Engineer: What is the target, and where does the binder sit on it?

Analyst: It is the 60S ribosomal protein L22 from Candidatus Bathyarchaeota, possibly just one domain of it. The binder, a nanobody, sits on a largely acidic site formed by helix, strand and loop residues. All structures and outcomes here are computed predictions, with no experiment behind them.

Engineer: The target sequence is: MEITVDASELKDEGKEVIQGLADFMKEKTRAEVTNESNKVKVKGETITVTKKYLRVLVKKYLHKAELKEYYRVISGDEDTLKIKERKIEED

The starting nanobody, our first template, is: QVQLVESGGGLVQAGGSLRLSCAASGIRLHRFFKAWYRQDPGKQRALVARISLSGSTKYDDSVKGRFTISRDNAKNTVHLQMNSLKPEDTAVYYCNAHRSSQGLNYWGQGTQVTVSS

Predicted structure:
Amino acid sequence: MEITVDASELKDEGKEVIQGLADFMKEKTRAEVTNESNKVKVKGETITVTKKYLRVLVKKYLHKAELKEYYRVISGDEDTLKIKERKIEED
Amino acid sequence: QVQLVESGGGLVQAGGSLRLSCAASGIRLHRFFKAWYRQDPGKQRALVARISLSGSTKYDDSVKGRFTISRDNAKNTVHLQMNSLKPEDTAVYYCNAHRSSQGLNYWGQGTQVTVSS
């Protein structure tokens, strides 16, 4: 099972932030994790590598990185999660 | 209306220090990537220092180790501590707040920094 977390909208936060997400997911899932072109791919057993579980992990990482107020996690196509920038509302 | 106002520029001897400040109104800076740019006569503005939403920093190679960008979200300000100044640092410095993915990009009026030998 391979699920892609598209972190392209985090690129301006710096490459360390996206690599930190990949490292966090590798630590928590114990799965094969790669980071290419701001896409974090998680490959492992279907019982462990699920969209529901990975969504929880991405949300936890965004909270740890103090980014949850700026970004959210949405479902992409079949095996994709996407980190999406929250809209800035004017006062 | 959004307004960014720089302060702290001026004339300083080589080897000296200045602290630039940028105060924002009409936006909350914590939601924006913040940067300092410089402009030389007849040239495009060039990035000097940038701080991301998470607090990660990036510097032009010519200022690394001498300049420090910092932010104060509570006071709605961003700062540039400029140490070990050189005559080559002479320029107009601009505060910038941006979220390019959302089409938002704001500039201050600029503050002159002049470093004499």
């Amino acid at each position: 099972m391979e699920i892609t977390v598209d972190a392209s909208e985090l690129k301006d936060e710096g490459k360390e932030v996206i690599q930190g997400l990949a490292d966090f997911m590798k630590e928590k899932t114990r799965a094969e994790v790669t980071n290419e072109s701001n896409k974090v791919k998680v490959k492992g057993e279907t019982i462990t590598v699920t969209k529901k579980y990975l969504r929880v992990l991405v949300k936890k990482y965004l909270h740890k990185a103090e980014l949850k107020e700026y970004y959210r996690v949405i479902s992409g196509d079949e095996d994709t999660l996407k980190i999406k920038e929250r809209k800035i509302e004017e006062d | 209306q959004v307004q960014l106002v720089e302060s702290g520029g001026g004339l300083v001897q080589a080897g000296g220090s200045l602290r630039l400040s940028c105060a924002a109104s009409g936006i909350r800076l914590h939601r924006f990537f913040k940067a300092w740019y410089r402009q030389d006569p007849g040239k495009q503005r060039a990035l000097v220092a940038r701080i991301s939403l998470s607090g990660s920093t990036k510097y032009d190679d010519s200022v690394k180790g001498r300049f420090t960008i910092s932010r104060d979200n509570a006071k709605n300000t961003v700062h540039l501590q400029m140490n070990s100044l050189k005559p080559e640092d002479t320029a107009v410095y601009y505060c910038n707040a941006h979220r390019s993915s959302q089409g938002l990009n704001y500039w201050g009026q600029g503050t002159q920094v002049t470093v004499s030998s």

Numbering runs sequentially along each chain, without an antibody scheme. Each design edits the template, meaning the best nanobody so far, and is compared with it. What does Arg99→Lys do?

Analyst: Arg99, in CDR3, forms a salt bridge with target Glu85 and lies against target Ile88. The design ranks far lower. It has no reliable pose, so its contacts are unknown. Lysine keeps the charge, which suggests that arginine's reach or its flat, hydrogen-bonding guanidinium group matters too.

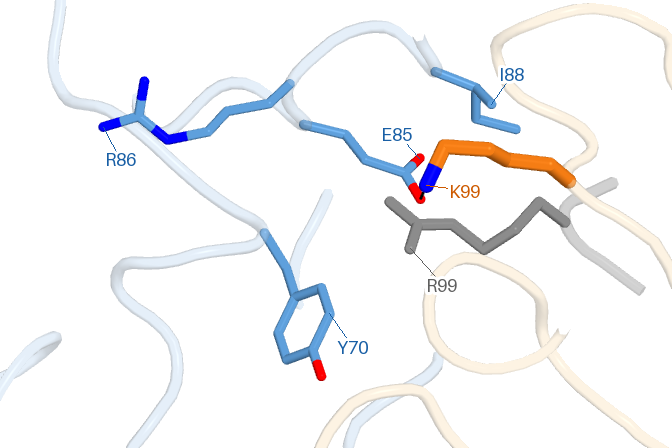
Arg99→Lys, with the old side chain in gray, the new one in orange, and target Tyr70, Glu85, Arg86 and Ile88 in blue. Throughout, dashed lines are the polar contacts of just the one model drawn; some don't hold up in repeat predictions, and the text doesn't count them.

Engineer: And Arg99→Trp, replacing the same contacts with target Glu85 and Ile88?

Analyst: It is predicted to weaken binding greatly, and no dependable pose emerges. Tryptophan offers a flat surface but cannot form a salt bridge, which may be the problem.

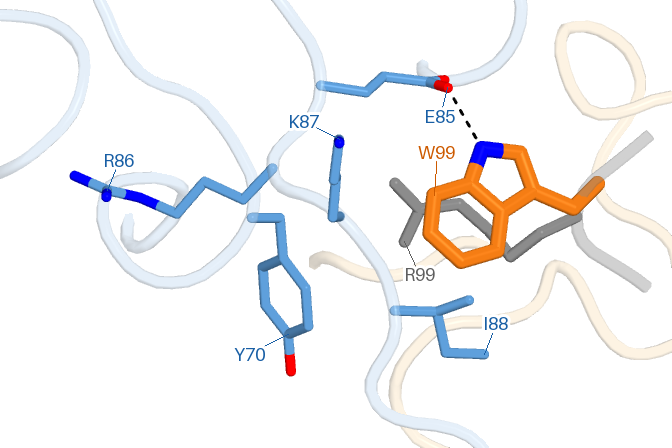
Arg99→Trp, shown with target Tyr70, Glu85 and Ile88.

Engineer: What about Ser101→Pro?

Analyst: Ser101, also in CDR3, hydrogen-bonds to target Glu85. Proline is predicted to destabilize the complex severely, leaving the nanobody's placement uncertain. It cannot donate that bond, and its ring may also distort the loop.

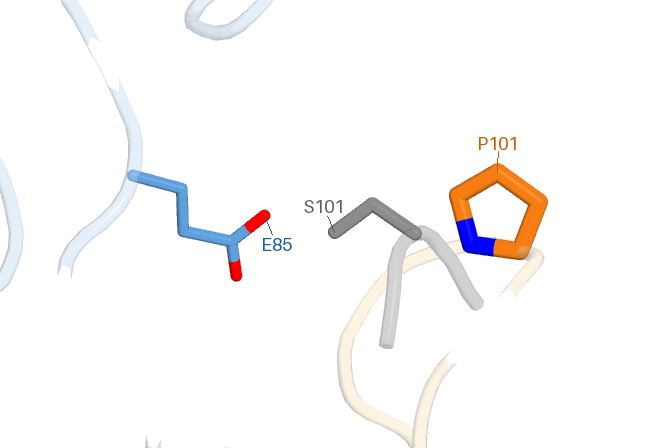
Ser101→Pro, overlaid on the template's pose, with target Glu85.

Engineer: How does Arg99→Leu fare?

Analyst: It replaces the arginine that pairs with target Glu85 and touches target Ile88, and it ranks far lower. No convincing pose is found. A hydrophobic side chain could suit the isoleucine, but apparently cannot stand in for the charged contact.

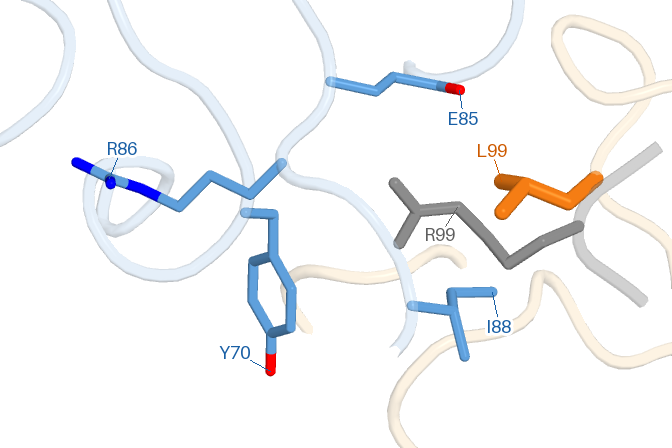
Arg99→Leu, shown with target Tyr70, Glu85, Arg86 and Ile88.

Engineer: In CDR2, what happens with Ser54→Asn?

Analyst: Ser54 hydrogen-bonds to target Glu13 through its backbone and its hydroxyl, and rests against target Leu67. The edit is predicted to weaken binding. Asparagine bonds instead to the backbone of target Ala65 and touches target Glu66 and Leu67. Binder Ser52 also lets go of target Glu13, and binder His30 loses a bond to target Tyr70. New contacts, including a salt bridge from binder Lys58 to target Glu16, seem not to compensate.

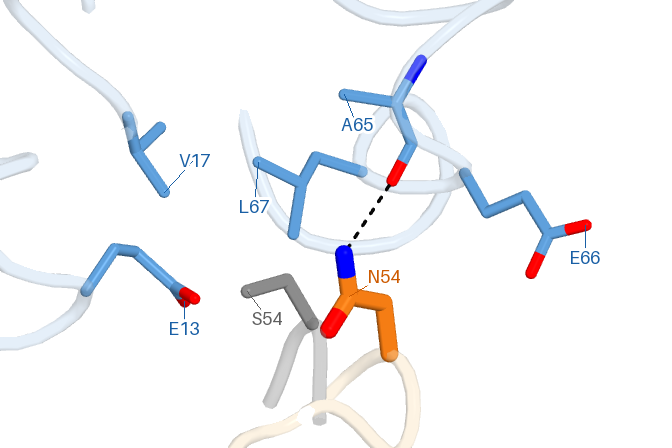
Ser54→Asn, shown with target Glu13, Ala65, Glu66 and Leu67.

Engineer: And its neighbour, with Leu53→Arg?

Analyst: Leu53 nestles against target Glu13, Tyr70 and Tyr71, and its backbone bonds to that glutamate. The design ranks much lower and has no trustworthy pose. This aromatic patch probably prefers a compact nonpolar partner, however acidic the surroundings.

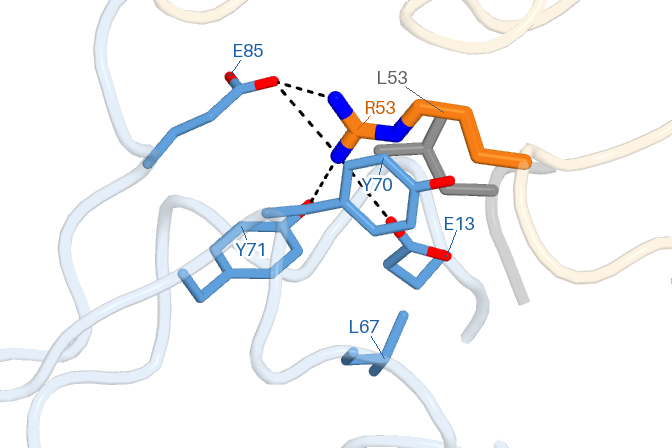
Leu53→Arg, shown with target Glu13, Tyr70 and Tyr71.

Engineer: What does Ser101→Ala do?

Analyst: It removes the hydroxyl that bonds to target Glu85, and is predicted to weaken binding sharply. Alanine only grazes that glutamate. Binder His30 also loses a bond to target Tyr70, and binder Arg31 leaves target Ile88. So small an edit having so large an effect suggests that a polar contact here helps seat the whole interface.

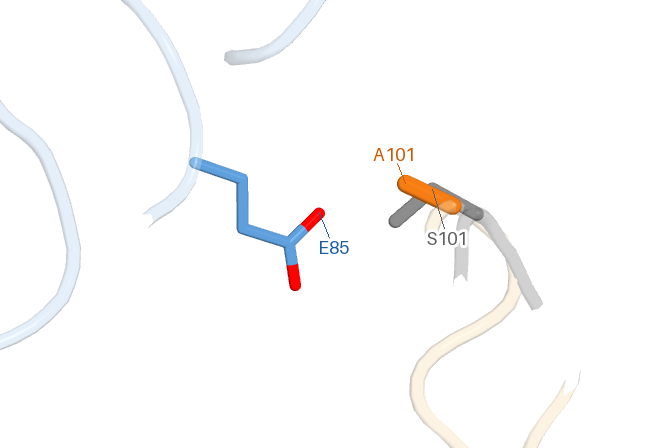
Ser101→Ala, shown with target Glu85.

Engineer: How about Ser56→His?

Analyst: Ser56, in CDR2, only brushes target Glu13 and Val17. The design ranks about level, so the template stays. Histidine leans on target Glu16, an apparently peripheral contact that adds little.

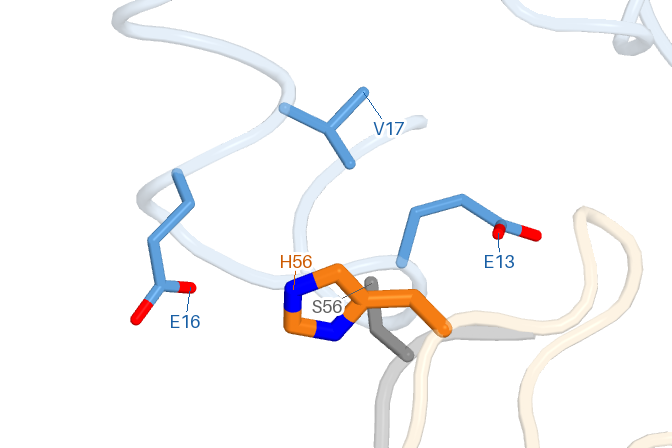
Ser56→His, shown with target Glu13, Glu16 and Val17.

Engineer: What comes of Arg50→Phe/Ser52→Leu?

Analyst: In CDR2, Arg50 hydrogen-bonds to the backbone of target Asp12, while Ser52 touches and bonds to target Glu13. Together the edits are predicted to destabilize the complex. Phenylalanine finds no lasting contact, and leucine touches the glutamate without bonding. Binder Lys58 gains a salt bridge to target Glu16, while binder His30 loses a bond to target Tyr70. The lost hydrogen bonds may be responsible, but neither edit can be blamed alone.

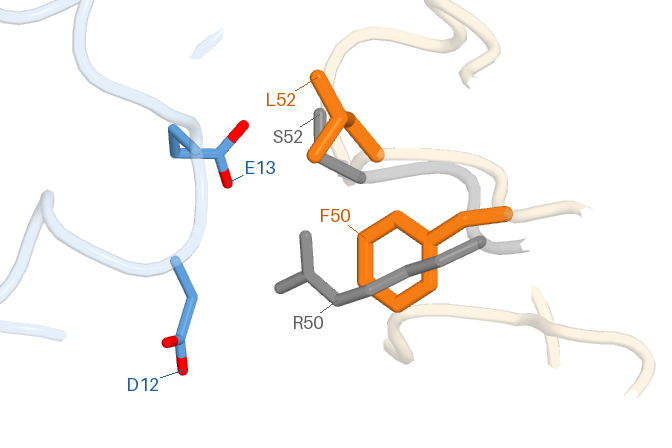
Arg50→Phe/Ser52→Leu, shown with target Asp12 and Glu13.

Engineer: And Ser54→Val, at the serine that bonds to target Glu13 and touches target Leu67?

Analyst: That design ranks far lower. Valine touches only target Glu66. Binder Ser52 loses its bond to target Glu13, and binder His30 its bonds to target Tyr70, although contacts appear with target Asp12 and Asp91. A branched side chain with no hydroxyl probably disrupts the loop's fit around target Glu13.

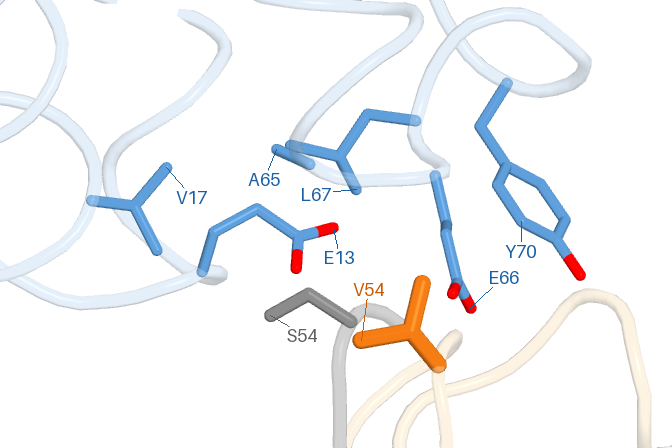
Ser54→Val, shown with target Glu13, Glu66, Leu67 and Tyr70.

Engineer: What about Ser101→Trp?

Analyst: Exchanging the serine that bonds to target Glu85 for tryptophan is predicted to destabilize the complex greatly. There is no reliable pose to inspect, but the rigid ring may be unable to fit while bonding to the carboxylate.

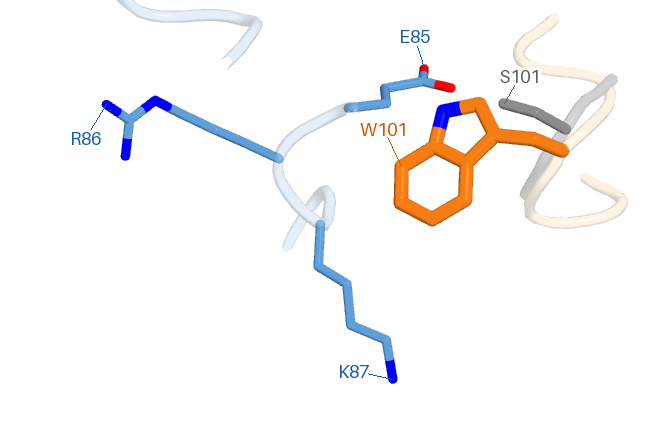
Ser101→Trp, overlaid on the template's pose, with target Glu85, Arg86 and Lys87.

Engineer: And Ser101→Arg?

Analyst: Again the serine's bond to target Glu85 is at stake. This design ranks higher and becomes the template. Arginine forms salt bridges with target Asp12 and Glu85 and lies against target Glu9. Binder Ser56 gains a bond to the backbone of target Glu13, while binder Phe33 and Leu53 stop packing against that residue. Unlike proline, alanine or tryptophan, arginine is a flexible, positively charged donor, which likely lets it keep serine's partner and reach further acids.

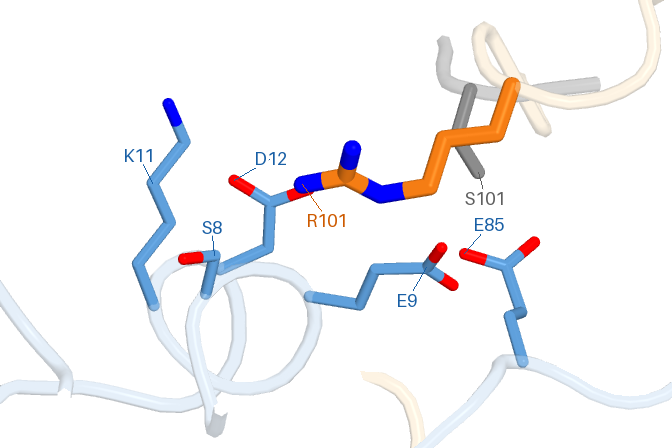
Ser101→Arg, shown with target Glu9, Asp12 and Glu85.

Engineer: On that template, what does Ser54→Leu do?

Analyst: Ser54 still bonds to target Glu13 and touches target Leu67. Leucine is predicted to weaken binding. It keeps the backbone bond and contacts target Glu66, Leu67 and Tyr70, but the wider packing apparently does not repay the loss of the hydroxyl's bond.

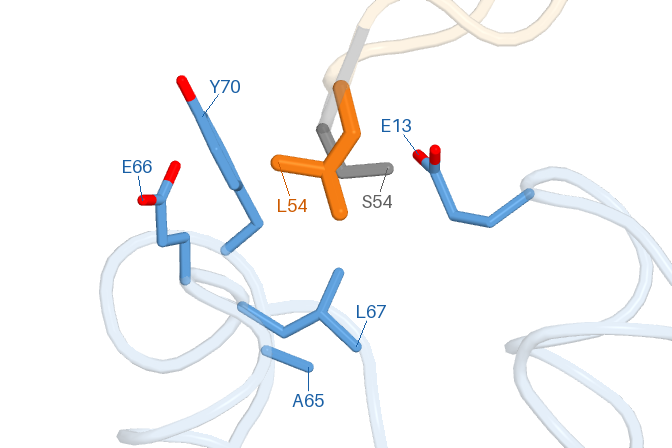
Ser54→Leu, shown with target Glu13, Glu66, Leu67 and Tyr70.

Engineer: How does Gln102→Asp fare?

Analyst: Gln102, in CDR3, hydrogen-bonds to target Glu85 and the backbone of target Arg86 and Ile88, and lies along target Lys87. The design ranks far lower, with no well-defined pose. Aspartate is shorter and its side chain cannot donate hydrogen bonds, so it probably breaks this network while repelling the glutamate.

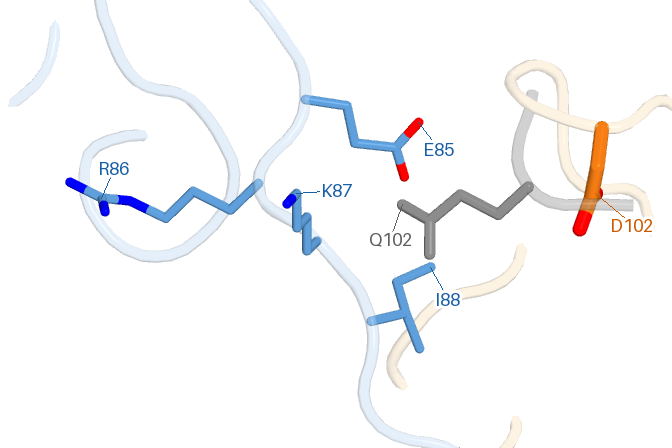
Gln102→Asp, shown with target Glu85, Arg86, Lys87 and Ile88.

Engineer: In CDR1, what happens with Arg31→Asn?

Analyst: Arg31 rests on target Ile88. The edit is predicted to strengthen binding, and joins Arg101 in the template. Asparagine touches the same isoleucine, and binder Phe33 regains contact with target Glu13. These contacts do not clearly explain the gain.

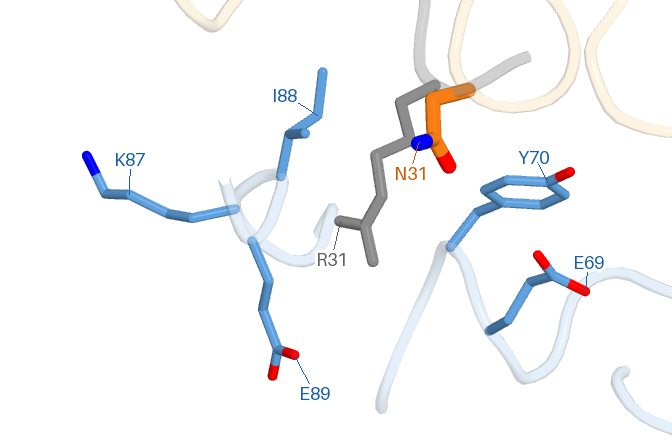
Arg31→Asn, shown with target Glu69, Tyr70 and Ile88.

Engineer: What about Phe33→Trp/Ser54→Gly?

Analyst: Phe33, in CDR1, lies against target Asp12 and Glu13, while Ser54 bonds to that glutamate and touches target Leu67. The pair ranks lower. Tryptophan bonds to the backbone of target Asp12 and touches that residue and target Glu85. Glycine keeps only the backbone bond to target Glu13. The missing hydroxyl would fit the other results at this position, but the tryptophan's share is unknown.

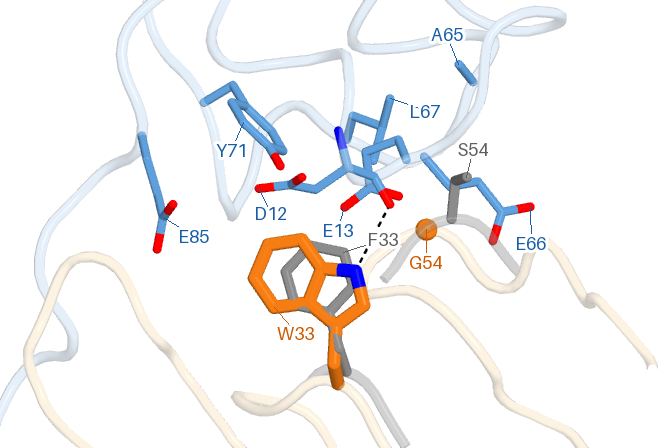
Phe33→Trp/Ser54→Gly, shown with target Asp12, Glu13, Leu67 and Glu85.

Engineer: And Phe32→Tyr/Ser52→Ala?

Analyst: Phe32, in CDR1, sits against target Ile88, and Ser52 touches and bonds to target Glu13. The pair is predicted to stabilize the complex, and both edits enter the template. Tyrosine keeps the isoleucine contact and adds a hydrogen bond to target Glu90. Alanine still touches target Glu13 but loses the bond. The new bond may outweigh the lost one, though neither edit is seen alone.

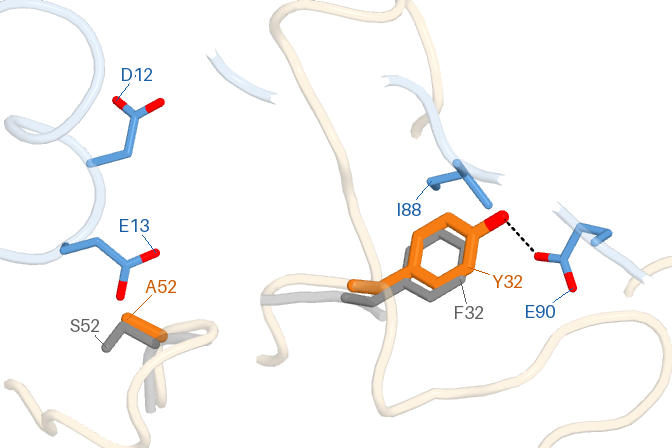
Phe32→Tyr/Ser52→Ala, shown with target Asp12, Glu13, Ile88 and Glu90.

Engineer: What does Leu53→Glu do?

Analyst: Leu53 lies against target Tyr70 and Tyr71, with its backbone bonded to target Glu13. The edit is predicted to weaken binding greatly, and the pose becomes uncertain. As with arginine, a charge probably suits the aromatic patch poorly, and this one may also repel nearby acids.

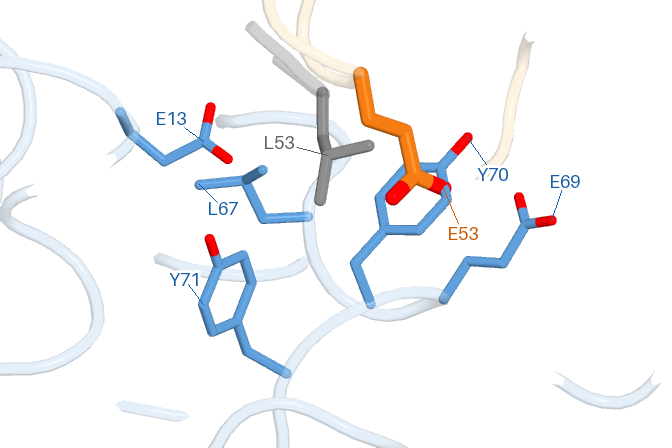
Leu53→Glu, overlaid on the template's pose, with target Glu13, Glu69, Tyr70 and Tyr71.

Engineer: Which design is best overall?

Analyst: The one carrying Arg31→Asn/Phe32→Tyr/Ser52→Ala/Ser101→Arg. It ranks far higher than the start, and its interface is predicted with confidence. Its sequence is: QVQLVESGGGLVQAGGSLRLSCAASGIRLHNYFKAWYRQDPGKQRALVARIALSGSTKYDDSVKGRFTISRDNAKNTVHLQMNSLKPEDTAVYYCNAHRSRQGLNYWGQGTQVTVSS

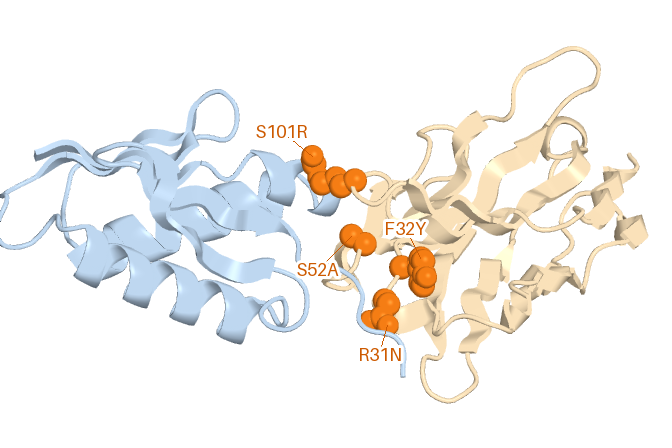
The whole final complex, with the target in pale blue, the binder in pale orange, and the side chains that differ from the start as orange spheres.

Engineer: So what does this target want from a binder?

Analyst: The predictions favor hydrogen-bond donors and well-placed positive charge in CDR3. Binder Arg99, Arg101 and Gln102 converge on target Glu85, with Arg101 also bridging to target Asp12 and Gln102 holding the target's backbone. In CDR2, they favor nonpolar Leu53 against target Tyr70 and Tyr71, and a small hydroxyl-bearing Ser54 to hold target Glu13. In CDR1, binder His30 bonds to target Tyr70, Phe33 covers target Asp12 and Glu13, and Asn31 and Tyr32 meet target Ile88. That Tyr32, which also reaches target Glu90, is favored in combination with a small Ala52.

They disfavor lysine or hydrophobic residues at binder position 99, alanine, proline or tryptophan at 101, aspartate at 102, either charge at 53, and every replacement tried at 54. Although the site is acidic, positive charge is not favored everywhere: asparagine outranks arginine at binder position 31, and the added arginine that is predicted to help is the one that reaches carboxylates.